# Tuning an antibody Fv against a Lactobacillus bacteriocin immunity protein

Our target was a bacteriocin immunity protein from Lactobacillus, with this sequence: MRLKQSLKEILEKVTLKNEAEQDLVNQAIVELDKGEYEPKVQKQLRDAFNKLVLQGKISKEGLSFFEELSKPNFDVDLALSSMTWFN

The starting Fv, numbered sequentially along each chain, was: VH: QVQLVQSGAEVKKPGSSVKVSCKASGYTIIYARMHWVRQAPGQGLEWMGWINTVNGKTQYNEKFKGRVTITADKSTSTAYMELSSLRSEDTAVYYCARSFGGLYYWGQGTTVTVSS VL: DIQMTQSPSSLSASVGDRVTITCKASQNIDDYLAWYQQKPGKAPKSLISSANTLQSGVPSRFSGSGSGTDFTLTISSLQPEDFATYFCQQSNSYSWTFGQGTKVEIK

Folding the sequences together gives this model.
């Protein structure tokens, strides 16, 4: 059983090819650095990615990240460690 | 208003190094990657790499891997590109650029001349 | 690396002409294609991102189309300020590449 990483620690390992998608991740990290409430930032990030999905502007890589971000147990686990965008 | 201001022109000898700075100002896009792009006289644009100024990760064009180092200083909002083992074909204008739906914000360019 | 090939390398046109520039990627890049305009002595200016999304402040006479490997920039009615060099650029990989450029000159 691995220790749960903070949202910031998880997001710092995310690298997406799509610049707009990565900007959303980076913005979330900046908000967490300011001390913003972690569940609020996660919801805002999820909502921003969902907007890209609804607009048809989500990349395959971004969709995979969005799906993981939307799970109730979003944290570092075996599924995340095998993702191409997580390192 | 986002602005990118680069350091001044440089004249260098072959085999030396150059370090170009790019100071960013403006609120809205401080979390975007900073890219470096160069252009030799009369030639096209060549992507050199980027830095994620939030987490410090970098990606380099393999052509320059081993000679280019991109860094950032969050406290001064400044990115740096250092190119080592300079050759005459490294003579170019070097640009920093930040994305906002493509590379939208560009520095004014820094001319680096490599000559004996 | 993904090679980007523009056609033509240069063209001559008159004000009011419809101008079409093409860009071919050596492999599928989905819609991760941007277009830039550059005038002598100036930094490039972003025109279009994501193949067909017009950047803020860019005149509506500019449009982009395509996906996969074949992309087109169109200027519907060329204006005097449009004489410049145009570049395509892919961002589908972690290593970005530009096309070689297309110079649009006054006839």
């Amino acid at each position: 059983m691995r220790l749960k990483q903070s949202l910031k620690e998880i997001l710092e390992k995310v690298t997406l090819k799509n610049e707009a998608e990565q900007d959303l991740v980076n913005q979330a990290i900046v908000e967490l650095d300011k001390g913003e409430y972690e569940p609020k930032v996660q919801k805002q990030l999820r909502d921003a990615f969902n907007k890209l999905v609804l607009q048809g502007k989500i990349s395959k890589e971004g969709l995979s990240f969005f799906e993981e971000l939307s799970k109730p147990n979003f944290d570092v686990d075996l599924a995340l460690s095998s993702m191409t965008w997580f390192n | 208003q986002v602005q990118l201001v680069q350091s001044g022109a440089e004249v260098k000898k072959p085999g030396s190094s150059v370090k170009v700075s790019c100071k960013a100002s403006g609120y809205t896009i401080i979390y975007a990657r900073m890219h470096w792009v160069r252009q030799a006289p009369g030639q096209g644009l060549e992507w050199m790499g980027w830095i994620n100024t939030v987490n410090g990760k970098t990606q380099y064009n393999e052509k320059f891997k081993g000679r280019v180092t991109i860094t950032a200083d969050k406290s001064t909002s400044t990115a740096y590109m250092e190119l080592s083992s300079l050759r005459s074909e490294d003579t170019a204008v070097y640009y920093c650029a930040r994305s906002f739906g493509g590379l939208y914000y560009w520095g004014q360019g820094t001319t680096v001349t490599v000559s004996s | 690396d993904i090679q980007m090939t523009q056609s033509p390398s240069s063209l001559s046109a008159s004000v009011g002409d419809r101008v079409t520039i093409t860009c071919k990627a050596s492999q599928n890049i989905d819609d991760y294609l941007a277009w830039y305009q550059q005038k002598p002595g100036k930094a490039p200016k972003s025109l279009i991102s994501s193949a067909n999304t017009l950047q803020s402040g860019v005149p509506s006479r500019f449009s982009g189309s395509g996906s996969g490997t074949d992309f087109t920039l169109t200027i519907s009615s060329l204006q005097p300020e449009d004489f410049a060099t145009y570049f395509c650029q892919q961002s589908n990989s972690y290593s970005w590449t530009f096309g070689q450029g297309t110079k649009v000159e006054i006839k």

Every structure and every effect on binding here was computed, not measured.

## CDR-H1 and target Glu19

What happened to predicted binding with heavy Tyr31Gln + Arg33Leu + Trp50Tyr and light Tyr94His was that it went down sharply. The mutant had no reliable placement on the target, so we could only ask what it had given up. Heavy Arg33 had formed a salt bridge with target Glu19, hydrogen-bonded to the backbone of target Leu16 and rested against target Gln22. Leucine offers neither charge nor a side-chain hydrogen bond. Heavy Tyr31 had also lain against the target's Asp23, Asn26 and Gln27, and heavy Trp50 and light Tyr94 against target Thr15, so the blame could not be assigned. The starting design remained the baseline.

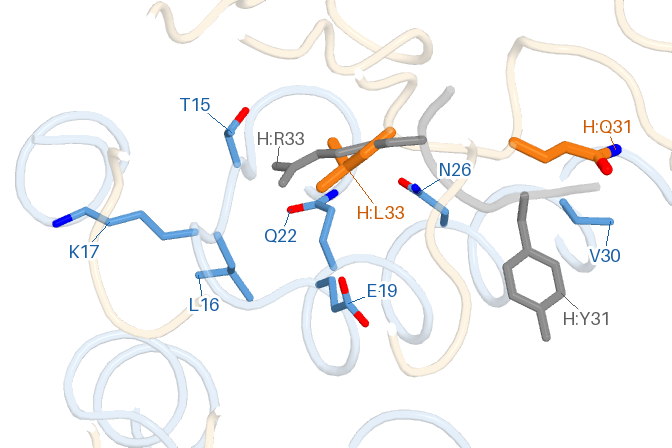
Heavy Arg33Leu and Tyr31Gln near target Leu16, Glu19, Gln22 and Asn26, with old side chains gray, new ones orange and target residues blue. These views use one predicted model apiece and draw its polar contacts as dashes; the text follows the consensus of the predictions, so the two can differ.

Heavy Arg33Lys with light Asp31Asn + Ser91Tyr + Asn92Tyr was a large loss for predicted binding. Again no dependable complex emerged. The light-chain positions had at most grazed target Lys17, which directed suspicion to heavy Arg33. Lysine keeps the charge, but lacks the flat guanidinium group that can share hydrogen bonds between a carboxylate and a backbone carbonyl. Crowding by the new tyrosines was also possible.

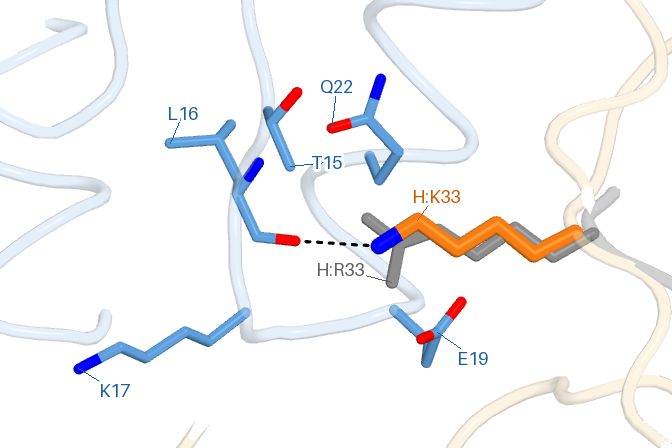
Heavy Arg33Lys beside target Leu16, Glu19 and Gln22.

When we put heavy Ala32Ser + Arg33Tyr into the binder, modelled affinity fell steeply, and the binding geometry became uncertain. Heavy Ala32 had only brushed target Asp23. The likelier cause was the tyrosine, which can donate a hydrogen bond but brings no positive charge to target Glu19. None of these mutations was kept.

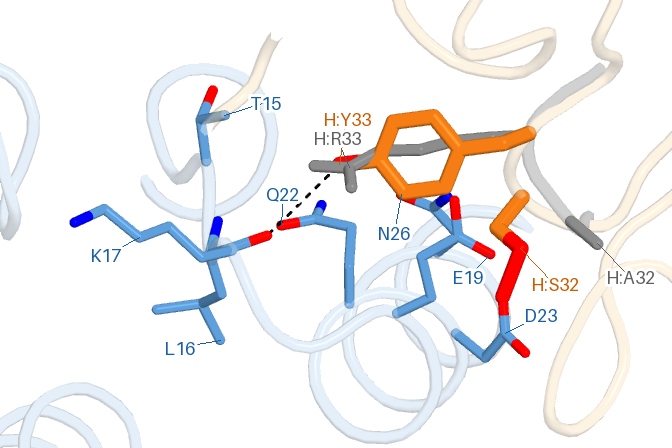
Heavy Arg33Tyr and Ala32Ser near target Glu19, Gln22 and Asp23.

## CDR-L3, target Lys17 and the neighbouring heavy loops

Consider light Asn92Lys + Tyr94Asp, which improved predicted binding. Light Tyr94 had lain against target Thr15 and Lys17, hydrogen-bonding to the Thr15 backbone and to target Glu61. Aspartate traded all that for a salt bridge with target Lys17. Light Lys92 settled against the same lysine and made a backbone hydrogen bond, where asparagine had hardly reached it. Light Tyr32 also met target Lys17, and light Asp30 paired with target Lys60. Closer engagement of these lysines plausibly explained the gain, and the pair became the baseline.

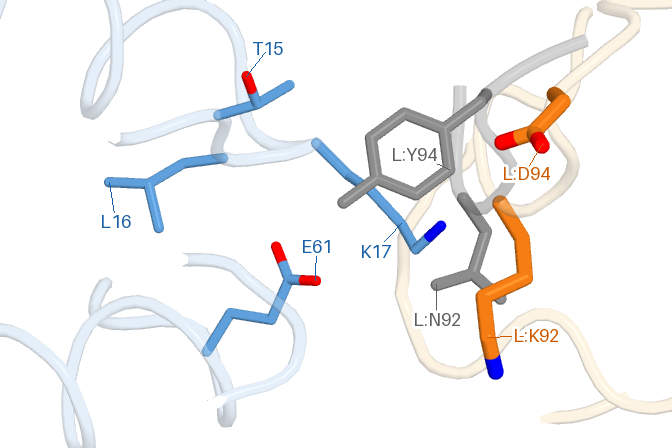
Light Tyr94Asp and Asn92Lys with target Thr15, Lys17 and Glu61.

With heavy Ile30Thr and light Asn52Ser + Lys92Asn, what happened to computed binding was that it went up. The restored light Asn92 kept the backbone hydrogen bond to target Lys17 and hydrogen-bonded through its side chain as well. A neutral amide may have suited that neighbour better than another positive charge. Heavy position 30 and light position 52 made no lasting contact before or after, although heavy Tyr31 picked up packing on target Asp23. All three mutations were carried forward, their separate contributions unknown.

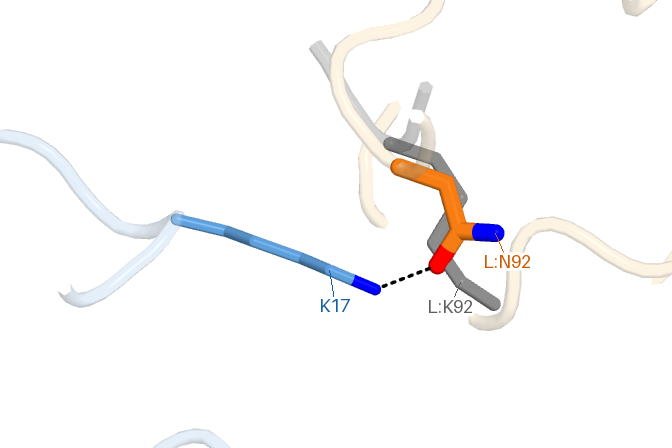
Light Lys92Asn next to target Lys17.

Heavy Arg33Tyr + Asn52Tyr + Leu103Glu with light Asp30Asn was a major loss for expected binding. No trustworthy pose was found. The mutant removed heavy Arg33's salt bridge to target Glu19 and light Asp30's to target Lys60. It also put a bulky ring where heavy Asn52 had hydrogen-bonded to target Asn26, and a charge at heavy Leu103, which had no regular target contact. Any of these could have hurt, and the baseline stood.

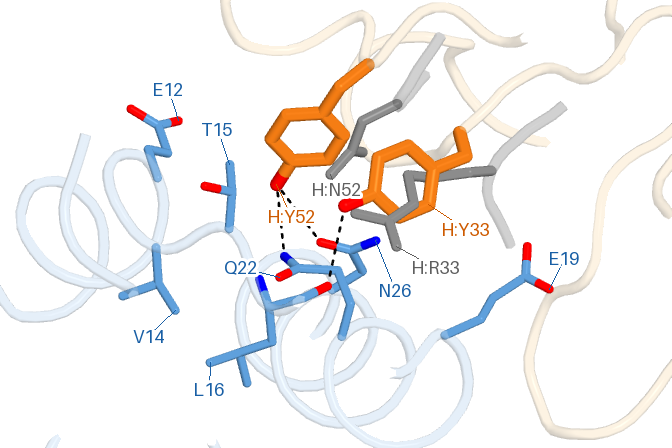
Heavy Arg33Tyr and Asn52Tyr near target Glu19, Gln22 and Asn26.

When heavy Ile29Phe and light Asp94Phe went into the binder, predicted affinity rose. By this point light Asp94 no longer held its salt bridge or any other consistent contact. Phenylalanine spread over target Thr15, Leu16 and Lys17, suggesting that this patch welcomed nonpolar surface; a lysine, after all, has a long hydrocarbon stem. Heavy position 29 stayed off the target, but neighbouring Thr30 gained a backbone hydrogen bond to target Asn26. Meanwhile heavy Tyr31 lost packing on target Asp23 and Asn26, and light Tyr32 on target Lys17. Both phenylalanines joined the baseline.

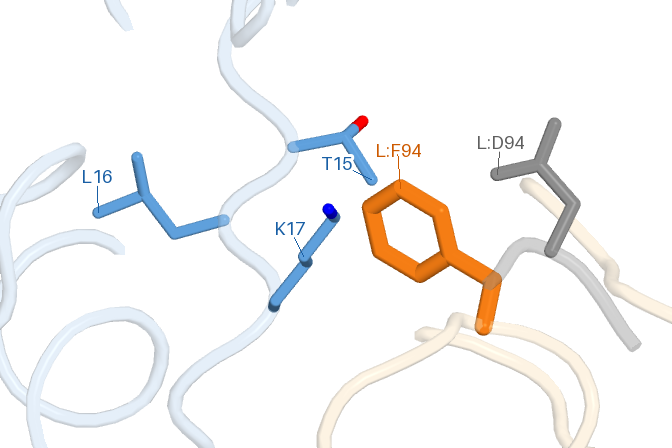
Light Asp94Phe with target Thr15, Leu16 and Lys17.

## The heavy loops around target Glu19 and Asn26

Take heavy Ala32Tyr + Arg33Lys + His35Glu + Ser99Lys, which greatly worsened modelled binding. The mutant could not be positioned with confidence. Heavy Arg33, His35 and Ser99 had all converged on target Glu19, and now all were replaced, with glutamate bringing like charge toward it. Tyrosine also added bulk where heavy Ala32 had skimmed target Asp23 and Asn26. The extra lysine evidently did not compensate, and the mutant was dropped.

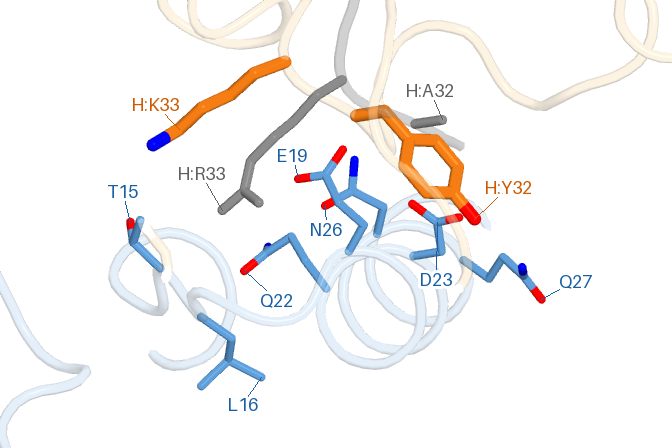
Heavy Arg33Lys and Ala32Tyr, laid onto the earlier design's pose, near target Glu19, Asp23 and Asn26.

What heavy Thr30Ile + Asn52Asp did to predicted binding was to bring it down. With isoleucine back at heavy position 30, the backbone hydrogen bond to target Asn26 disappeared. Since that bond used the main chain, the side chain presumably acted through loop shape. Heavy Asp52 still hydrogen-bonded to target Asn26, as asparagine had, but placing a charge at the interface may have carried a desolvation cost. We could not separate the effects, and the baseline kept threonine and asparagine.

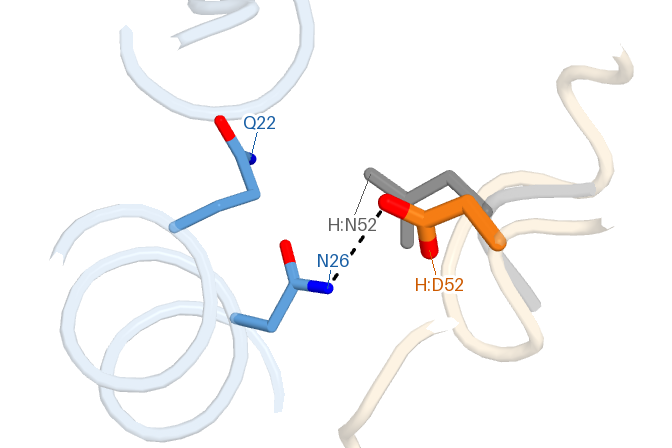
Heavy Asn52Asp beside target Gln22 and Asn26.

Heavy His35Gln + Val54Phe was a large loss for computed binding. Locally it looked harmless: heavy Gln35 still hydrogen-bonded to target Glu19, and heavy Phe54 kept valine's contacts with target Asn26 and Ile29 while reaching target Val30. But heavy Thr30 and Asn52 lost their hydrogen bonds to target Asn26, and heavy Ser99 its bond to target Glu19. New links appeared, from heavy Arg33 to the target's Lys17 backbone, heavy Tyr104 to its Glu19 and light Asp30 to its Lys60, yet did not make up the difference. Perhaps the larger ring pushed the target helix out of register. Neither mutation was retained.

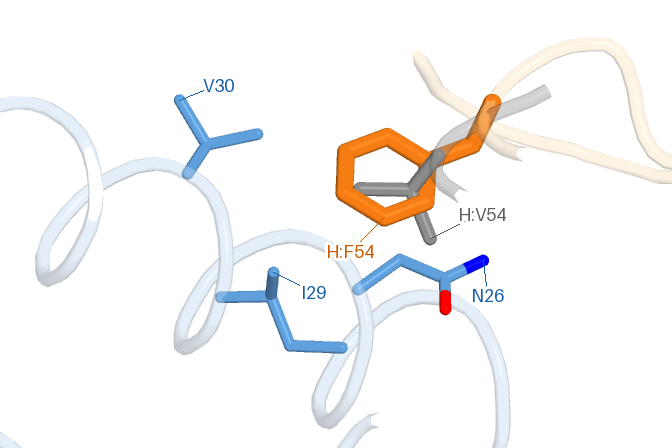
Heavy Val54Phe with target Asn26, Ile29 and Val30.

## Both chains along target Thr15 to Glu19

When we introduced light Asp31Asn + Ser91Tyr + Phe94Leu + Ser95Thr, expected affinity rose. Light Leu94 kept the packing on target Thr15 and Lys17 but not on Leu16. Light Tyr91 only grazed target Lys17, as serine had, and light positions 31 and 95 stayed clear of the target. Elsewhere heavy Arg33 gained packing on target Glu19, while light Tyr32 lost it on target Asn18. These contacts did not clearly explain the gain. This became the baseline, and it showed that light Asp31Asn and Ser91Tyr, seen earlier alongside heavy Arg33Lys, could be accommodated.

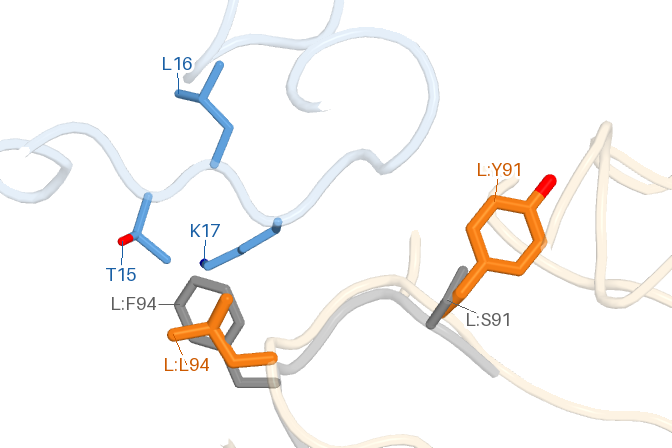
Light Phe94Leu and Ser91Tyr near target Thr15, Leu16 and Lys17.

Now consider heavy Ala32Gly + Arg33Lys with light Leu94Phe, which severely worsened predicted binding. No convincing pose remained. Light Phe94 had been tolerated in an earlier baseline, and heavy Ala32 only skirted target Asp23 and Asn26. Glycine might have loosened the loop, but the simplest reading was that lysine could not reproduce arginine's joint hold on target Glu19 and the Leu16 backbone. The baseline was unchanged.

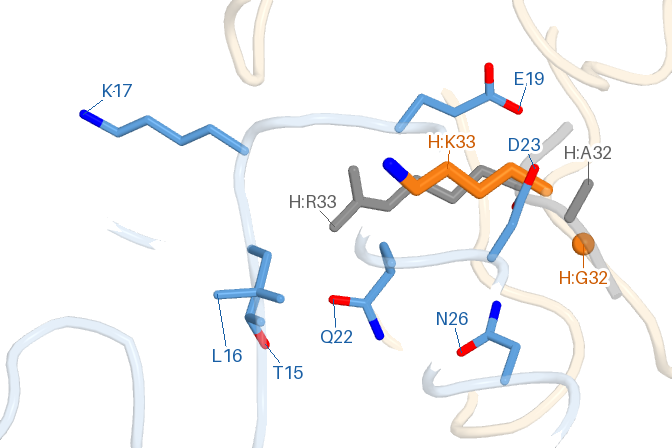
Heavy Arg33Lys and Ala32Gly near target Leu16, Glu19 and Asp23.

What happened to modelled binding with heavy Arg33Thr and light Asn92Asp was that it dropped a long way. The complex was again poorly defined. Threonine is short and uncharged, and probably left target Glu19 without its partner. Light Asn92 by now only brushed target Lys17, and offering an acid there brought no rescue. The mutant was set aside.

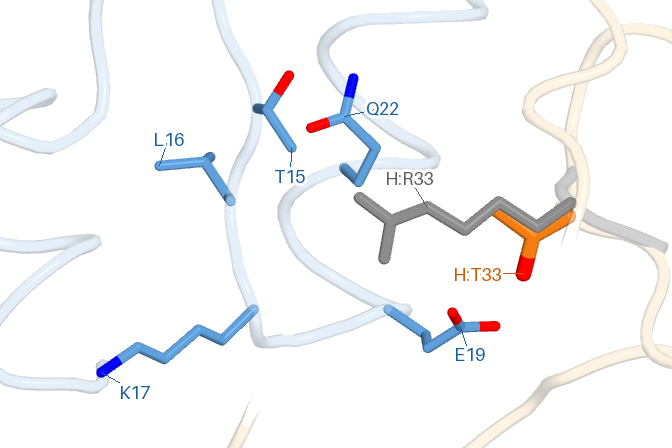
Heavy Arg33Thr, laid onto the earlier design's pose, near target Leu16, Glu19 and Gln22.

Heavy Arg33Lys with light Tyr32Leu was a steep loss for predicted binding. This mutant also lacked a credible pose and was discarded. Light Tyr32 had made only glancing contact with target Asn18, Ile58 and Ser59, so losing heavy Arg33's salt bridge geometry and backbone bond seemed the stronger explanation. Charge alone was apparently not enough.

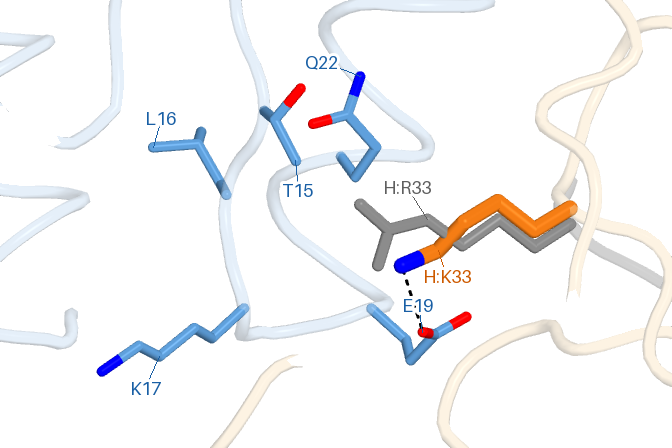
Heavy Arg33Lys with target Leu16, Lys17, Glu19 and Gln22.

## CDR-H2, CDR-H3 and target Glu12

When heavy Lys57Gln + Arg98His entered the binder, computed affinity fell sharply. Heavy Lys57 had hydrogen-bonded to the backbones of target Glu12 and Asn87, whereas glutamine bonded to target Thr15 instead. Heavy Arg98 had lightly touched target Asp23, and histidine lost that contact. Heavy Arg33 and light Trp96 both lost packing on target Glu19, despite new hydrogen bonds from light Tyr32 to target Ser59 and from the light Asn92 backbone to target Lys17. Removing positive charge opposite this acidic face may have unsettled the fit. The baseline was retained.

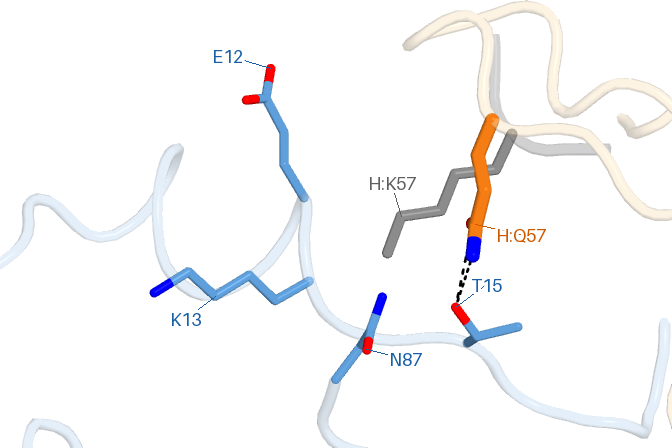
Heavy Lys57Gln near target Glu12, Thr15 and Asn87.

## What this target wants

The best design carried heavy Ile29Phe + Ile30Thr and light Asp31Asn + Asn52Ser + Ser91Tyr + Tyr94Leu + Ser95Thr. It was predicted to bind far better than the start, with a confidently modelled interface.

Its sequence was: VH: QVQLVQSGAEVKKPGSSVKVSCKASGYTFTYARMHWVRQAPGQGLEWMGWINTVNGKTQYNEKFKGRVTITADKSTSTAYMELSSLRSEDTAVYYCARSFGGLYYWGQGTTVTVSS VL: DIQMTQSPSSLSASVGDRVTITCKASQNIDNYLAWYQQKPGKAPKSLISSASTLQSGVPSRFSGSGSGTDFTLTISSLQPEDFATYFCQQYNSLTWTFGQGTKVEIK

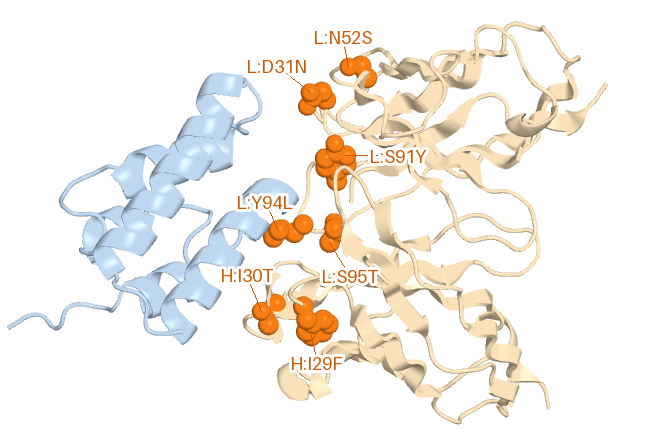
The final complex, with the target pale blue, the binder pale orange and side chains that differ from the start as orange spheres.

The predictions favored, above all, surrounding target Glu19 with heavy Arg33 for the salt bridge, heavy His35 and Ser99 for hydrogen bonds, and light Trp96 for packing. Heavy Arg33 was never mutated alone, but every mutant that replaced it, even with lysine, lost its predicted pose.

Around target Asn26, they favored heavy Thr30, a neutral amide at heavy 52 and a compact hydrophobe at heavy 54, with heavy Tyr31 lying on target Gln27 and Val30. Along target Thr15 to Lys17, the best model used nonpolar packing from heavy Trp50 and light Leu94. Light 94 was the adaptable position, with aspartate, phenylalanine and leucine each appearing in an improved mutant.

The predictions argued against mutants that put acid at heavy 35 or 52, added bulk at heavy 54, or removed the positive charges of heavy Lys57 and Arg98, though each of those changes came with others. They favored preserving the polar core around target Glu19 and making adjustments at its edges.